Researcher: The target is a DUF952 domain-containing protein from Rhodobacterales: MLIYKIFSDDEWATLQANGDTLGAPIDLADGFVHFSTAEQATETAAKHFAGRDGLMVLALDTDAMGEALKWEVSRGDALFPHLYRALRLDEVIWAKPLPLVDGRHQFPDDMTCG

The starting nanobody, numbered sequentially, is: QVQLVESGGGLVQAGGSLRLSCAASRYPSGTYAMAWFRRAPGKEREFVAAIYWKGGSTYYADSVKGRFTISRDHAKNTVSLQMNSLRPEDTAVYYCAILGYVEVGGEYKRLDYWGQGTRVTVSA

Co-folded model of the target and the binder:
Amino acid sequence: MLIYKIFSDDEWATLQANGDTLGAPIDLADGFVHFSTAEQATETAAKHFAGRDGLMVLALDTDAMGEALKWEVSRGDALFPHLYRALRLDEVIWAKPLPLVDGRHQFPDDMTCG
Amino acid sequence: QVQLVESGGGLVQAGGSLRLSCAASRYPSGTYAMAWFRRAPGKEREFVAAIYWKGGSTYYADSVKGRFTISRDHAKNTVSLQMNSLRPEDTAVYYCAILGYVEVGGEYKRLDYWGQGTRVTVSA
């Protein structure tokens, strides 16, 4: 199953340079790396990244993450994937730009909601 | 055991500067970053700045970018936060943290250490 992370270009560059990351500032603050399902990603972008350029979307495979990945209740009583360790570069399946076009982020076609 | 001690807090007028320091008794092998967080009255703790242990890259919250600088002093084995152009909104308790991980049973686990905090008050 694929899950997704929205990073700034700088956050993506840091992951590439270091080989791992404890995440964006919100992830550092909360103590785990926040992810989204494909269905959750559009709302995440609209709520937390509105109007922002310079974003990347990363795809991760949950099968590689083991017990450190937990599904926890968050907004709207929905389960969200949280990683309680460093995200490794070798866990990234692909990384693609998330452009802002006409006020909306344009997600890659290879994201499937089911 | 890892102990973190913050210092340098105090009362300052808006537009002024303060320099916070954080001394750790040791840096565990799994240390990923040193960071500063803050908690303002009636608000939740928020991220301020981090310096990554490998490579030394820095990261800042948008609200402090351009005004605050995090740095590591290898000679003193400390991490500092230089806070310039302070505003009343910067009033908070500031916490130093070691952010890291440890391998237990073949799995990485998050392991963080926190200081007790130092108070910064910025008067109008």

Modeller: All the structures and binding effects here are computed predictions, not measurements.

Researcher: In the first round, which way does binding move with the binder mutations Y52L and L99M?

Modeller: Downward: predicted binding deteriorates. Originally, Y52 in CDR2 rests on target T14, and L99 in CDR3 on target L28. The variant has no reliable pose to explain the decline, so the starting design stays.

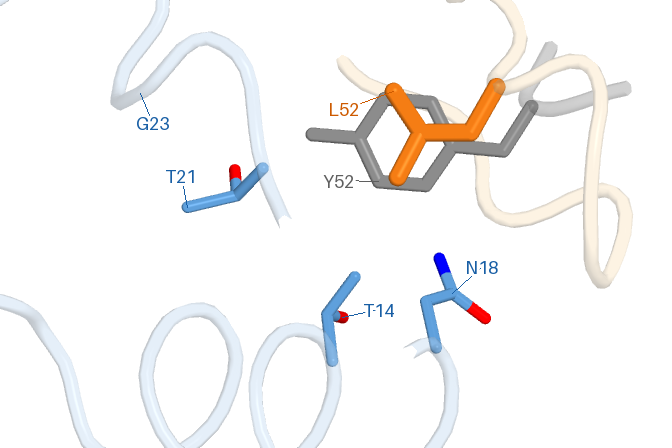
Y52L near target T14, N18 and T21, with the old side chain gray, the new one orange and target residues blue. Here and below, any dashes link polar atoms that lie close in one sampled model; the discussion ignores those that don't recur across predictions.

Researcher: Should I expect Y52F, L99R and Y101F to leave binding intact, or change it?

Modeller: Expect a change for the worse. These replace the side chains against target T14 and L28, plus one that grazes target A86. Their new positions are uncertain, leaving the cause open.

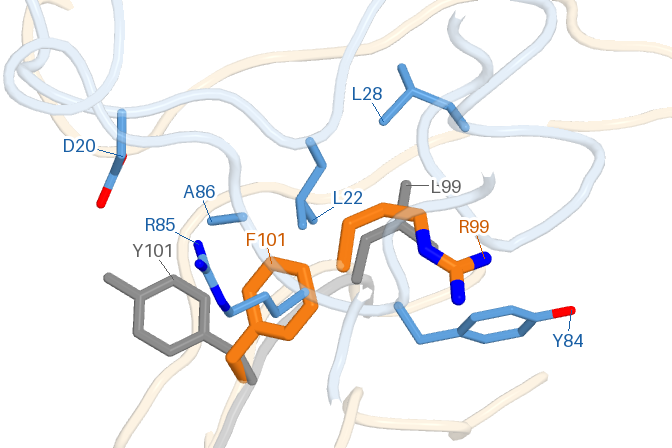
Y101F and L99R overlaid on the earlier pose, near target L22, L28 and A86.

Researcher: Give me a call on L99R, Y101F and G106L: keep, cut, or indifferent?

Modeller: Keep; predicted binding improves greatly. R99 retains the packing on target L28 and adds a hydrogen bond to its backbone. Where Y101 only grazed target A86, F101 nestles among target L22, G31, F32, Y84 and R85, perhaps because a ring without a hydroxyl is easier to bury. L106 merely brushes target E67, while binder Y108 trades target R85 for E67 and K70. No mutation earns sole credit, and all three enter the current lead.

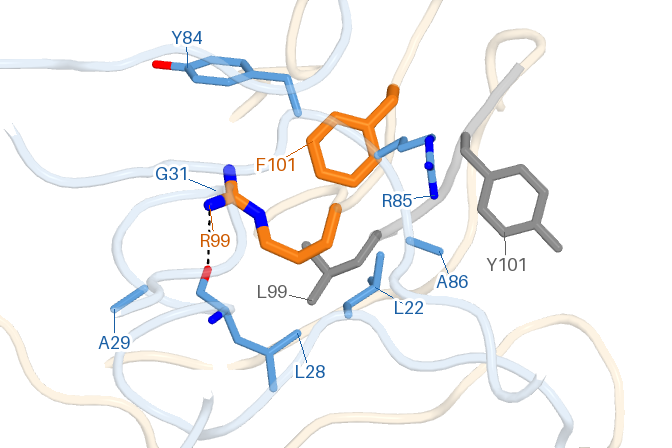
Y101F and L99R with target L22, L28, G31 and Y84.

Researcher: Do S57Y, Y59W and F101E favour binding or disfavour it?

Modeller: They strongly disfavour it in the prediction. Binder S57 and Y59 were hydrogen-bonded to target N18 and E11, respectively. No dependable pose emerges, but a charge in F101's largely nonpolar site is plausibly costly.

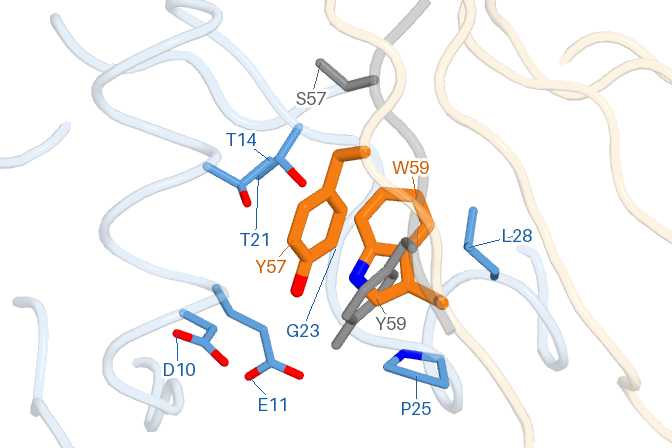
Y59W and S57Y near target E11, T14 and P25.

Researcher: Is the variant with Y52E and L106G a weaker or stronger partner?

Modeller: Much weaker, as modelled. In the current lead, Y52 lies against target T21 and L22, hydrogen-bonding to T21 and the L22 backbone. Glutamate probably cannot replace that ring and hydroxyl, though its placement is unresolved.

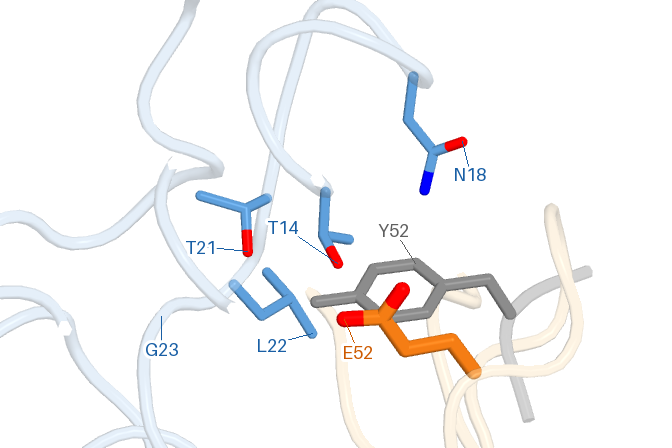
Y52E beside target T21 and L22.

Researcher: Do Y52L and F101W make this a better binder?

Modeller: No, a far worse one by prediction, with no trustworthy pose. Leucine cannot form Y52's side-chain hydrogen bonds, and tryptophan may be too bulky for the space F101 fills.

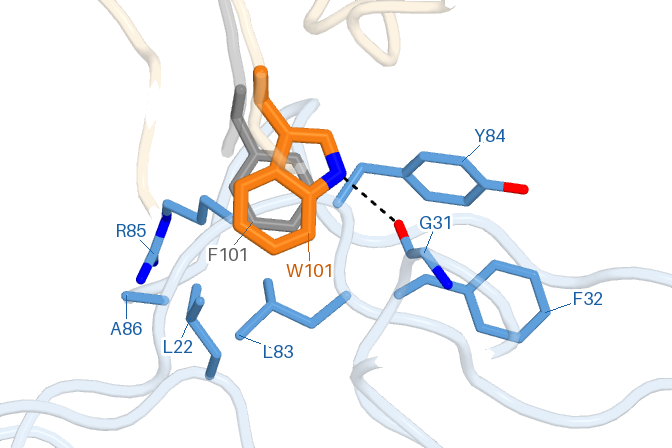
F101W among target L22, G31, F32 and Y84.

Researcher: Which direction does binding take with Y52E and R99K?

Modeller: Steeply downward, the predictions say. Both original side chains hydrogen-bond to target backbone, at L22 and L28. Lysine keeps the charge but lacks arginine's flat array of donors; without a clear pose, its share of the loss is unknown.

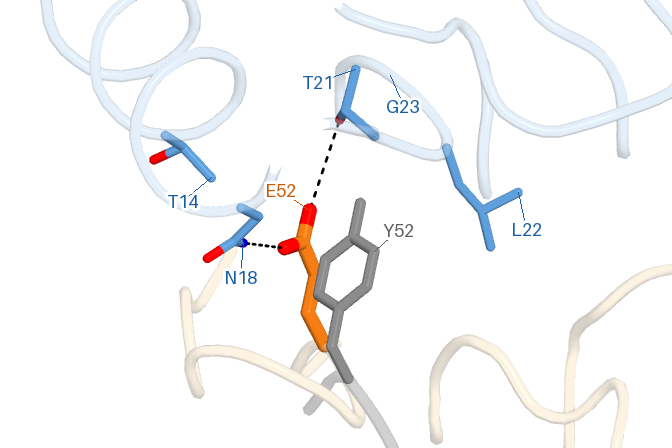
Y52E with target N18, T21 and L22.

Researcher: Would Y32D and Y59S leave binding intact?

Modeller: Yes, it is predicted to stay about level. Binder position 32 keeps its contact with target L22 but loses A86. Serine gives up Y59's hydrogen bond to target E11 and its packing on E11, A24, P25 and L28, suggesting these are dispensable here. The current lead is unchanged.

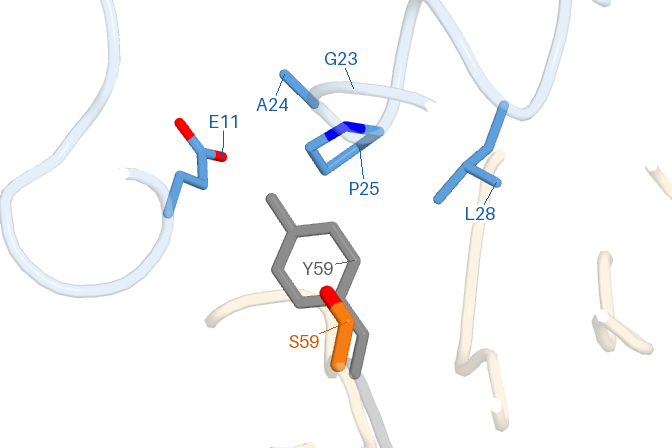
Y59S near target E11, P25 and L28.

Researcher: Keep or cut Y52L, R99I and F101Y?

Modeller: Cut; computed binding worsens sharply and the binder shifts. L52 and I99 lose their predecessors' hydrogen bonds. Y101 bonds to target D20 but leaves G31, F32, Y84 and R85, and the binder's framework residues F37 and F47 come off target L28.

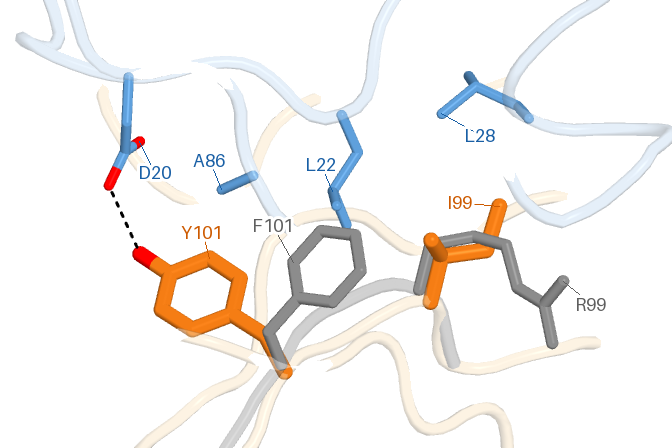
F101Y and R99I near target D20, L22 and L28, with the old binder overlaid on the new pose.

Researcher: Is binding favoured by Y52L, V102S and L106G?

Modeller: It is predicted to be heavily disfavoured, and the variant cannot be placed reliably. Binder V102 and L106 had little or no target contact, so losing Y52's hold on target T21 and L22 is the likeliest cause.

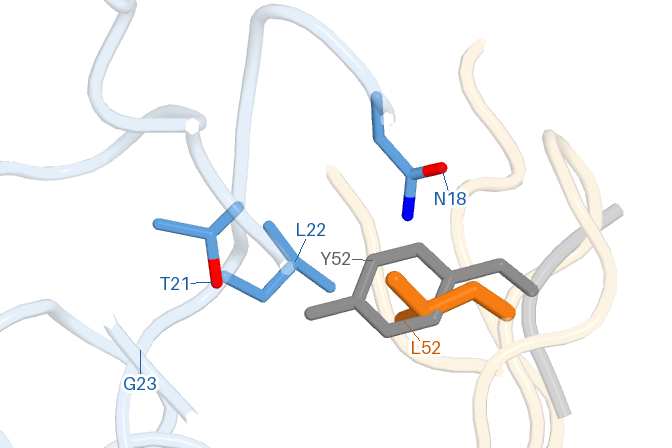
Y52L beside target T21, L22 and G23.

Researcher: Do Y32H and S57T give a weaker or stronger partner?

Modeller: Stronger, it appears from the prediction. H32 in CDR1 preserves the packing on target L22 and A86, and its polar ring adds a hydrogen bond to target D20. T57 keeps serine's bond to target N18 and, with an extra methyl group, also packs against it. Binder Y52 gains contact with N18 too. Either mutation could be responsible, and both join the current lead.

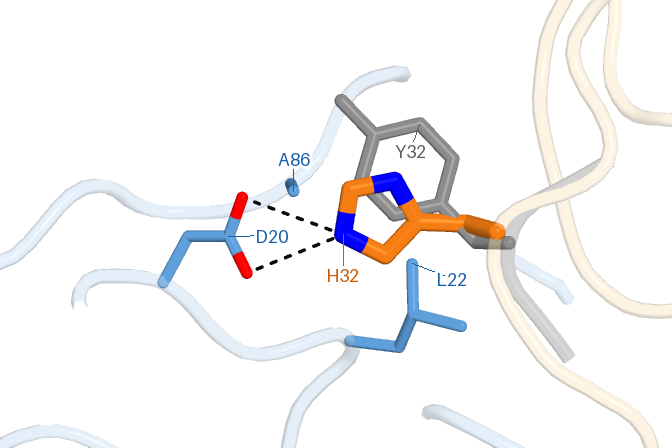
Y32H with target D20, L22 and A86.

Researcher: Is the binder better with Y52L, T57N and R99I?

Modeller: No, it is predicted to be much worse. The replaced residues hydrogen-bond to target N18, T21, L22 and L28. The new arrangement is uncertain, but leucine and isoleucine side chains cannot supply such bonds.

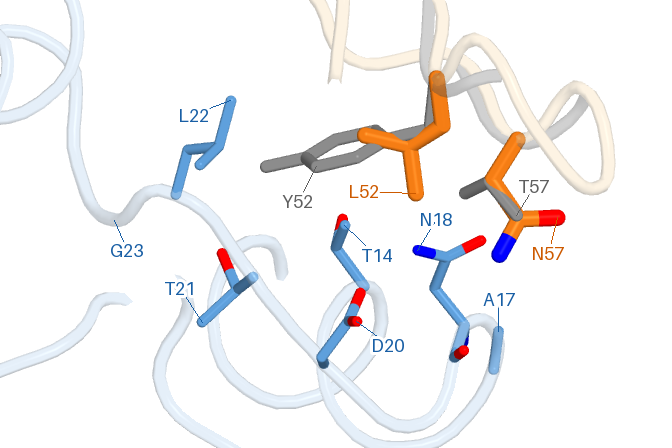
Y52L and T57N overlaid on the earlier pose, near target N18, T21 and L22.

Researcher: Where does binding go with Y52L, R99F and L106G?

Modeller: Far downward, as computed, without a settled pose. Again, purely hydrophobic side chains replace both Y52 and R99, probably leaving target backbone groups at L22 and L28 without partners.

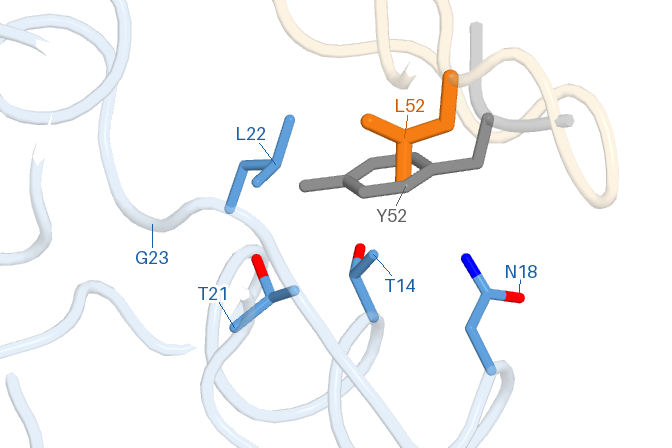
Y52L near target N18, T21 and L22.

Researcher: Should I expect R99H and Y108I to change binding?

Modeller: Expect it to become much worse. The shorter H99 only skims target L22 and L28, losing the backbone bond. Binder Y108 lay against target E67, A68 and Y84, with its backbone bonded to target K70; I108 contacts target R85 instead.

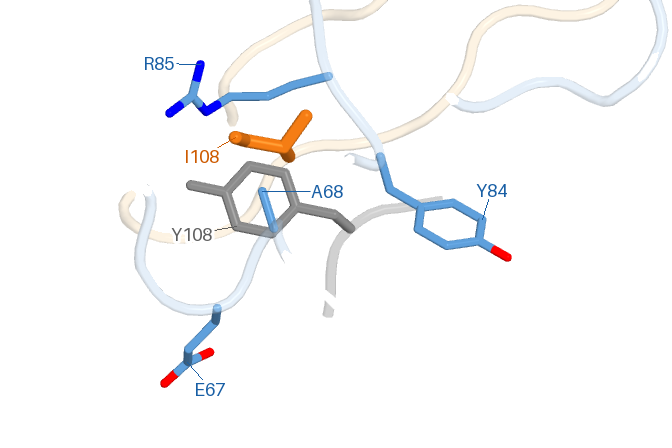
Y108I with target E67, A68, Y84 and R85.

Researcher: What is your call on H32G and Y59E?

Modeller: Cut; modelled binding worsens. Glycine loses H32's bond to target D20 and most of its packing. E59 makes only glancing contacts and loses the bond to target E11, which may repel it. Since Y59S was tolerated alongside Y32D, losing the Y59 ring seems an incomplete explanation.

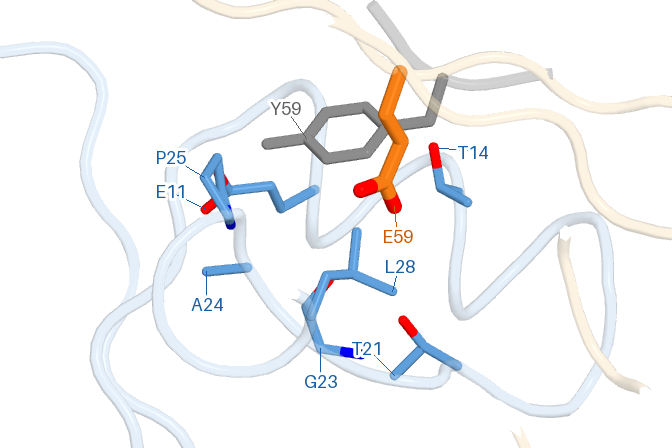
Y59E near target E11, T14 and L28.

Researcher: Do F101V and L106R favour binding or disfavour it?

Modeller: They disfavour predicted binding by a wide margin. Valine reaches only target R85 and seems too small for the site F101 fills. R106 finds no lasting partner, despite L106 having been near the acidic target E67.

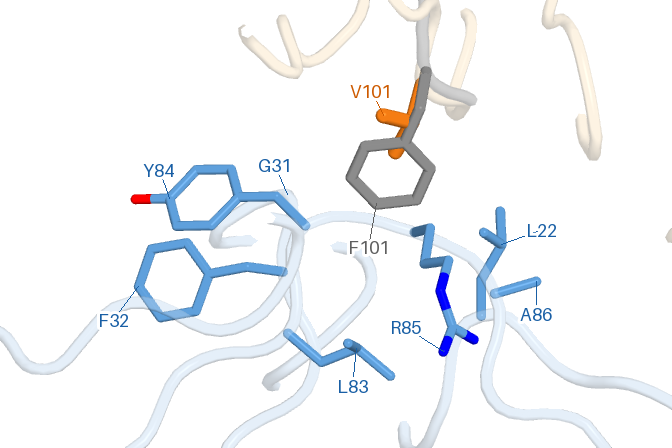
F101V among target L22, F32, Y84 and R85.

Researcher: Is the variant with R99F and Y108V stronger or weaker?

Modeller: Far weaker, by prediction. F99 still lies against target L28, but without the hydrogen bond, and V108 just brushes target Y84. Binder R110 gains bonds to the target backbone at L28 and G31, apparently without compensating.

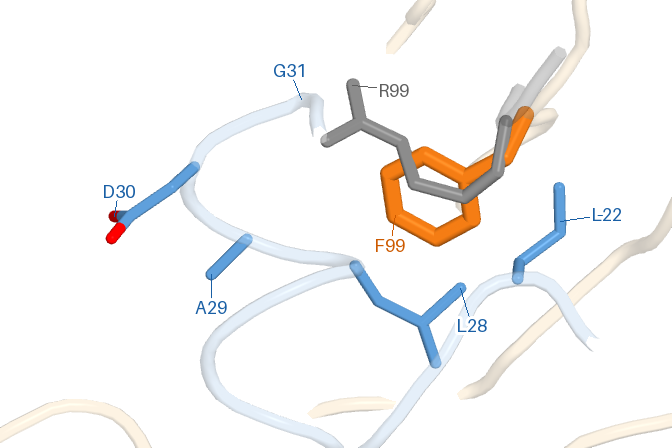
R99F beside target L28, A29 and G31.

Researcher: Do Y52K and F101I make a better binder?

Modeller: No, a much worse one is expected. Both aromatic rings were touching target L22. Flexible lysine and branched isoleucine probably match that surface poorly, though there is no firm pose to show it.

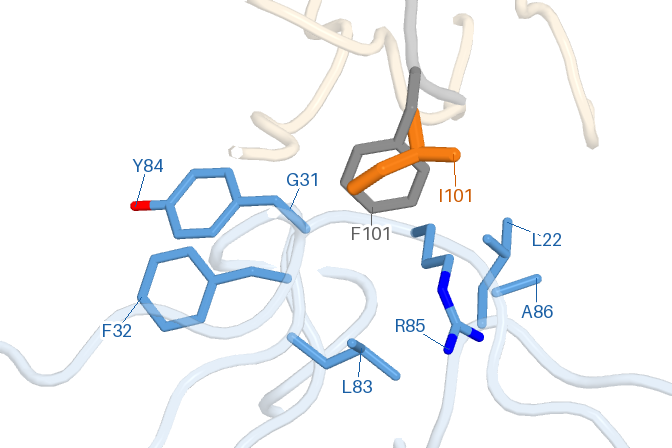
F101I overlaid on the earlier pose, near target L22, F32 and Y84.

Researcher: For R99T and R110Y, what is the direction of any change?

Modeller: Downward: predicted binding deteriorates severely. The binder's arginines bond to the target backbone at L28 and D30, and R110 also rests on target G31. The replacements may lack the reach or geometry for this, but their contacts are unresolved.

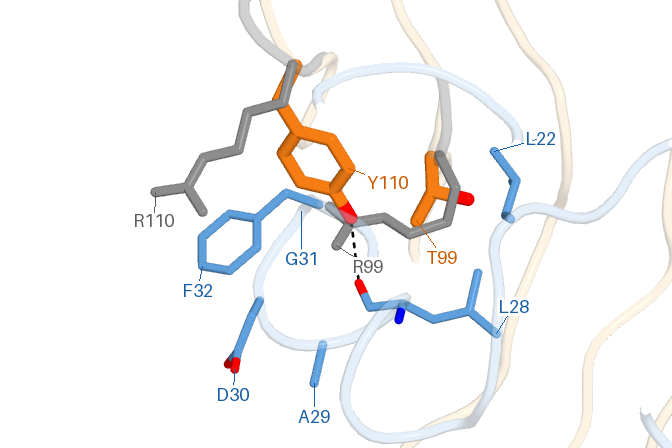
R110Y and R99T near target L28, D30 and G31.

Researcher: Which design comes out best overall?

Modeller: The one carrying Y32H, S57T, L99R, Y101F and G106L. It has a confidently modelled interface and is predicted to bind far better than the start: QVQLVESGGGLVQAGGSLRLSCAASRYPSGTHAMAWFRRAPGKEREFVAAIYWKGGTTYYADSVKGRFTISRDHAKNTVSLQMNSLRPEDTAVYYCAIRGFVEVGLEYKRLDYWGQGTRVTVSA

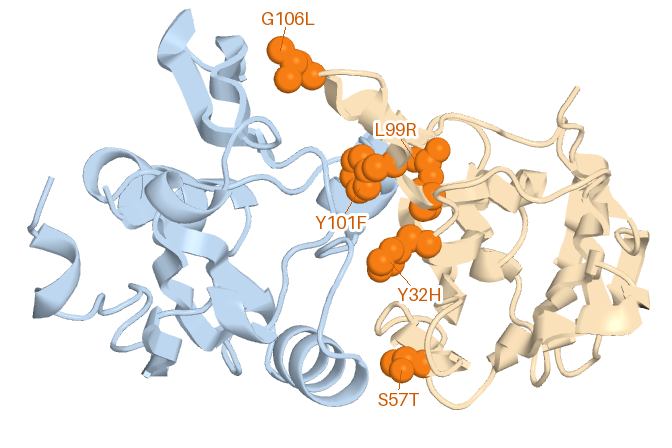
The whole final complex, with the target pale blue, the binder pale orange and side chains that differ from the start as orange spheres.

Researcher: What does this target want from a binder?

Modeller: In CDR3, the predictions favour phenylalanine at 101 for the patch around target L22, F32 and Y84, arginines at 99 and 110 for the target backbone at L28 and D30, and tyrosine at 108 against target E67, A68 and Y84. Elsewhere they favour side chains that both pack and hydrogen-bond: H32 at target D20 and L22, Y52 at target T21 and L22, and T57 at target N18. Binder F37 and F47 cover target L28 but are never varied, while Y59 appears more negotiable.

They argue against replacing Y52 or R99, shrinking Y108, or changing the size or polarity of F101. Those mutations always come with others, so each position's importance remains an inference.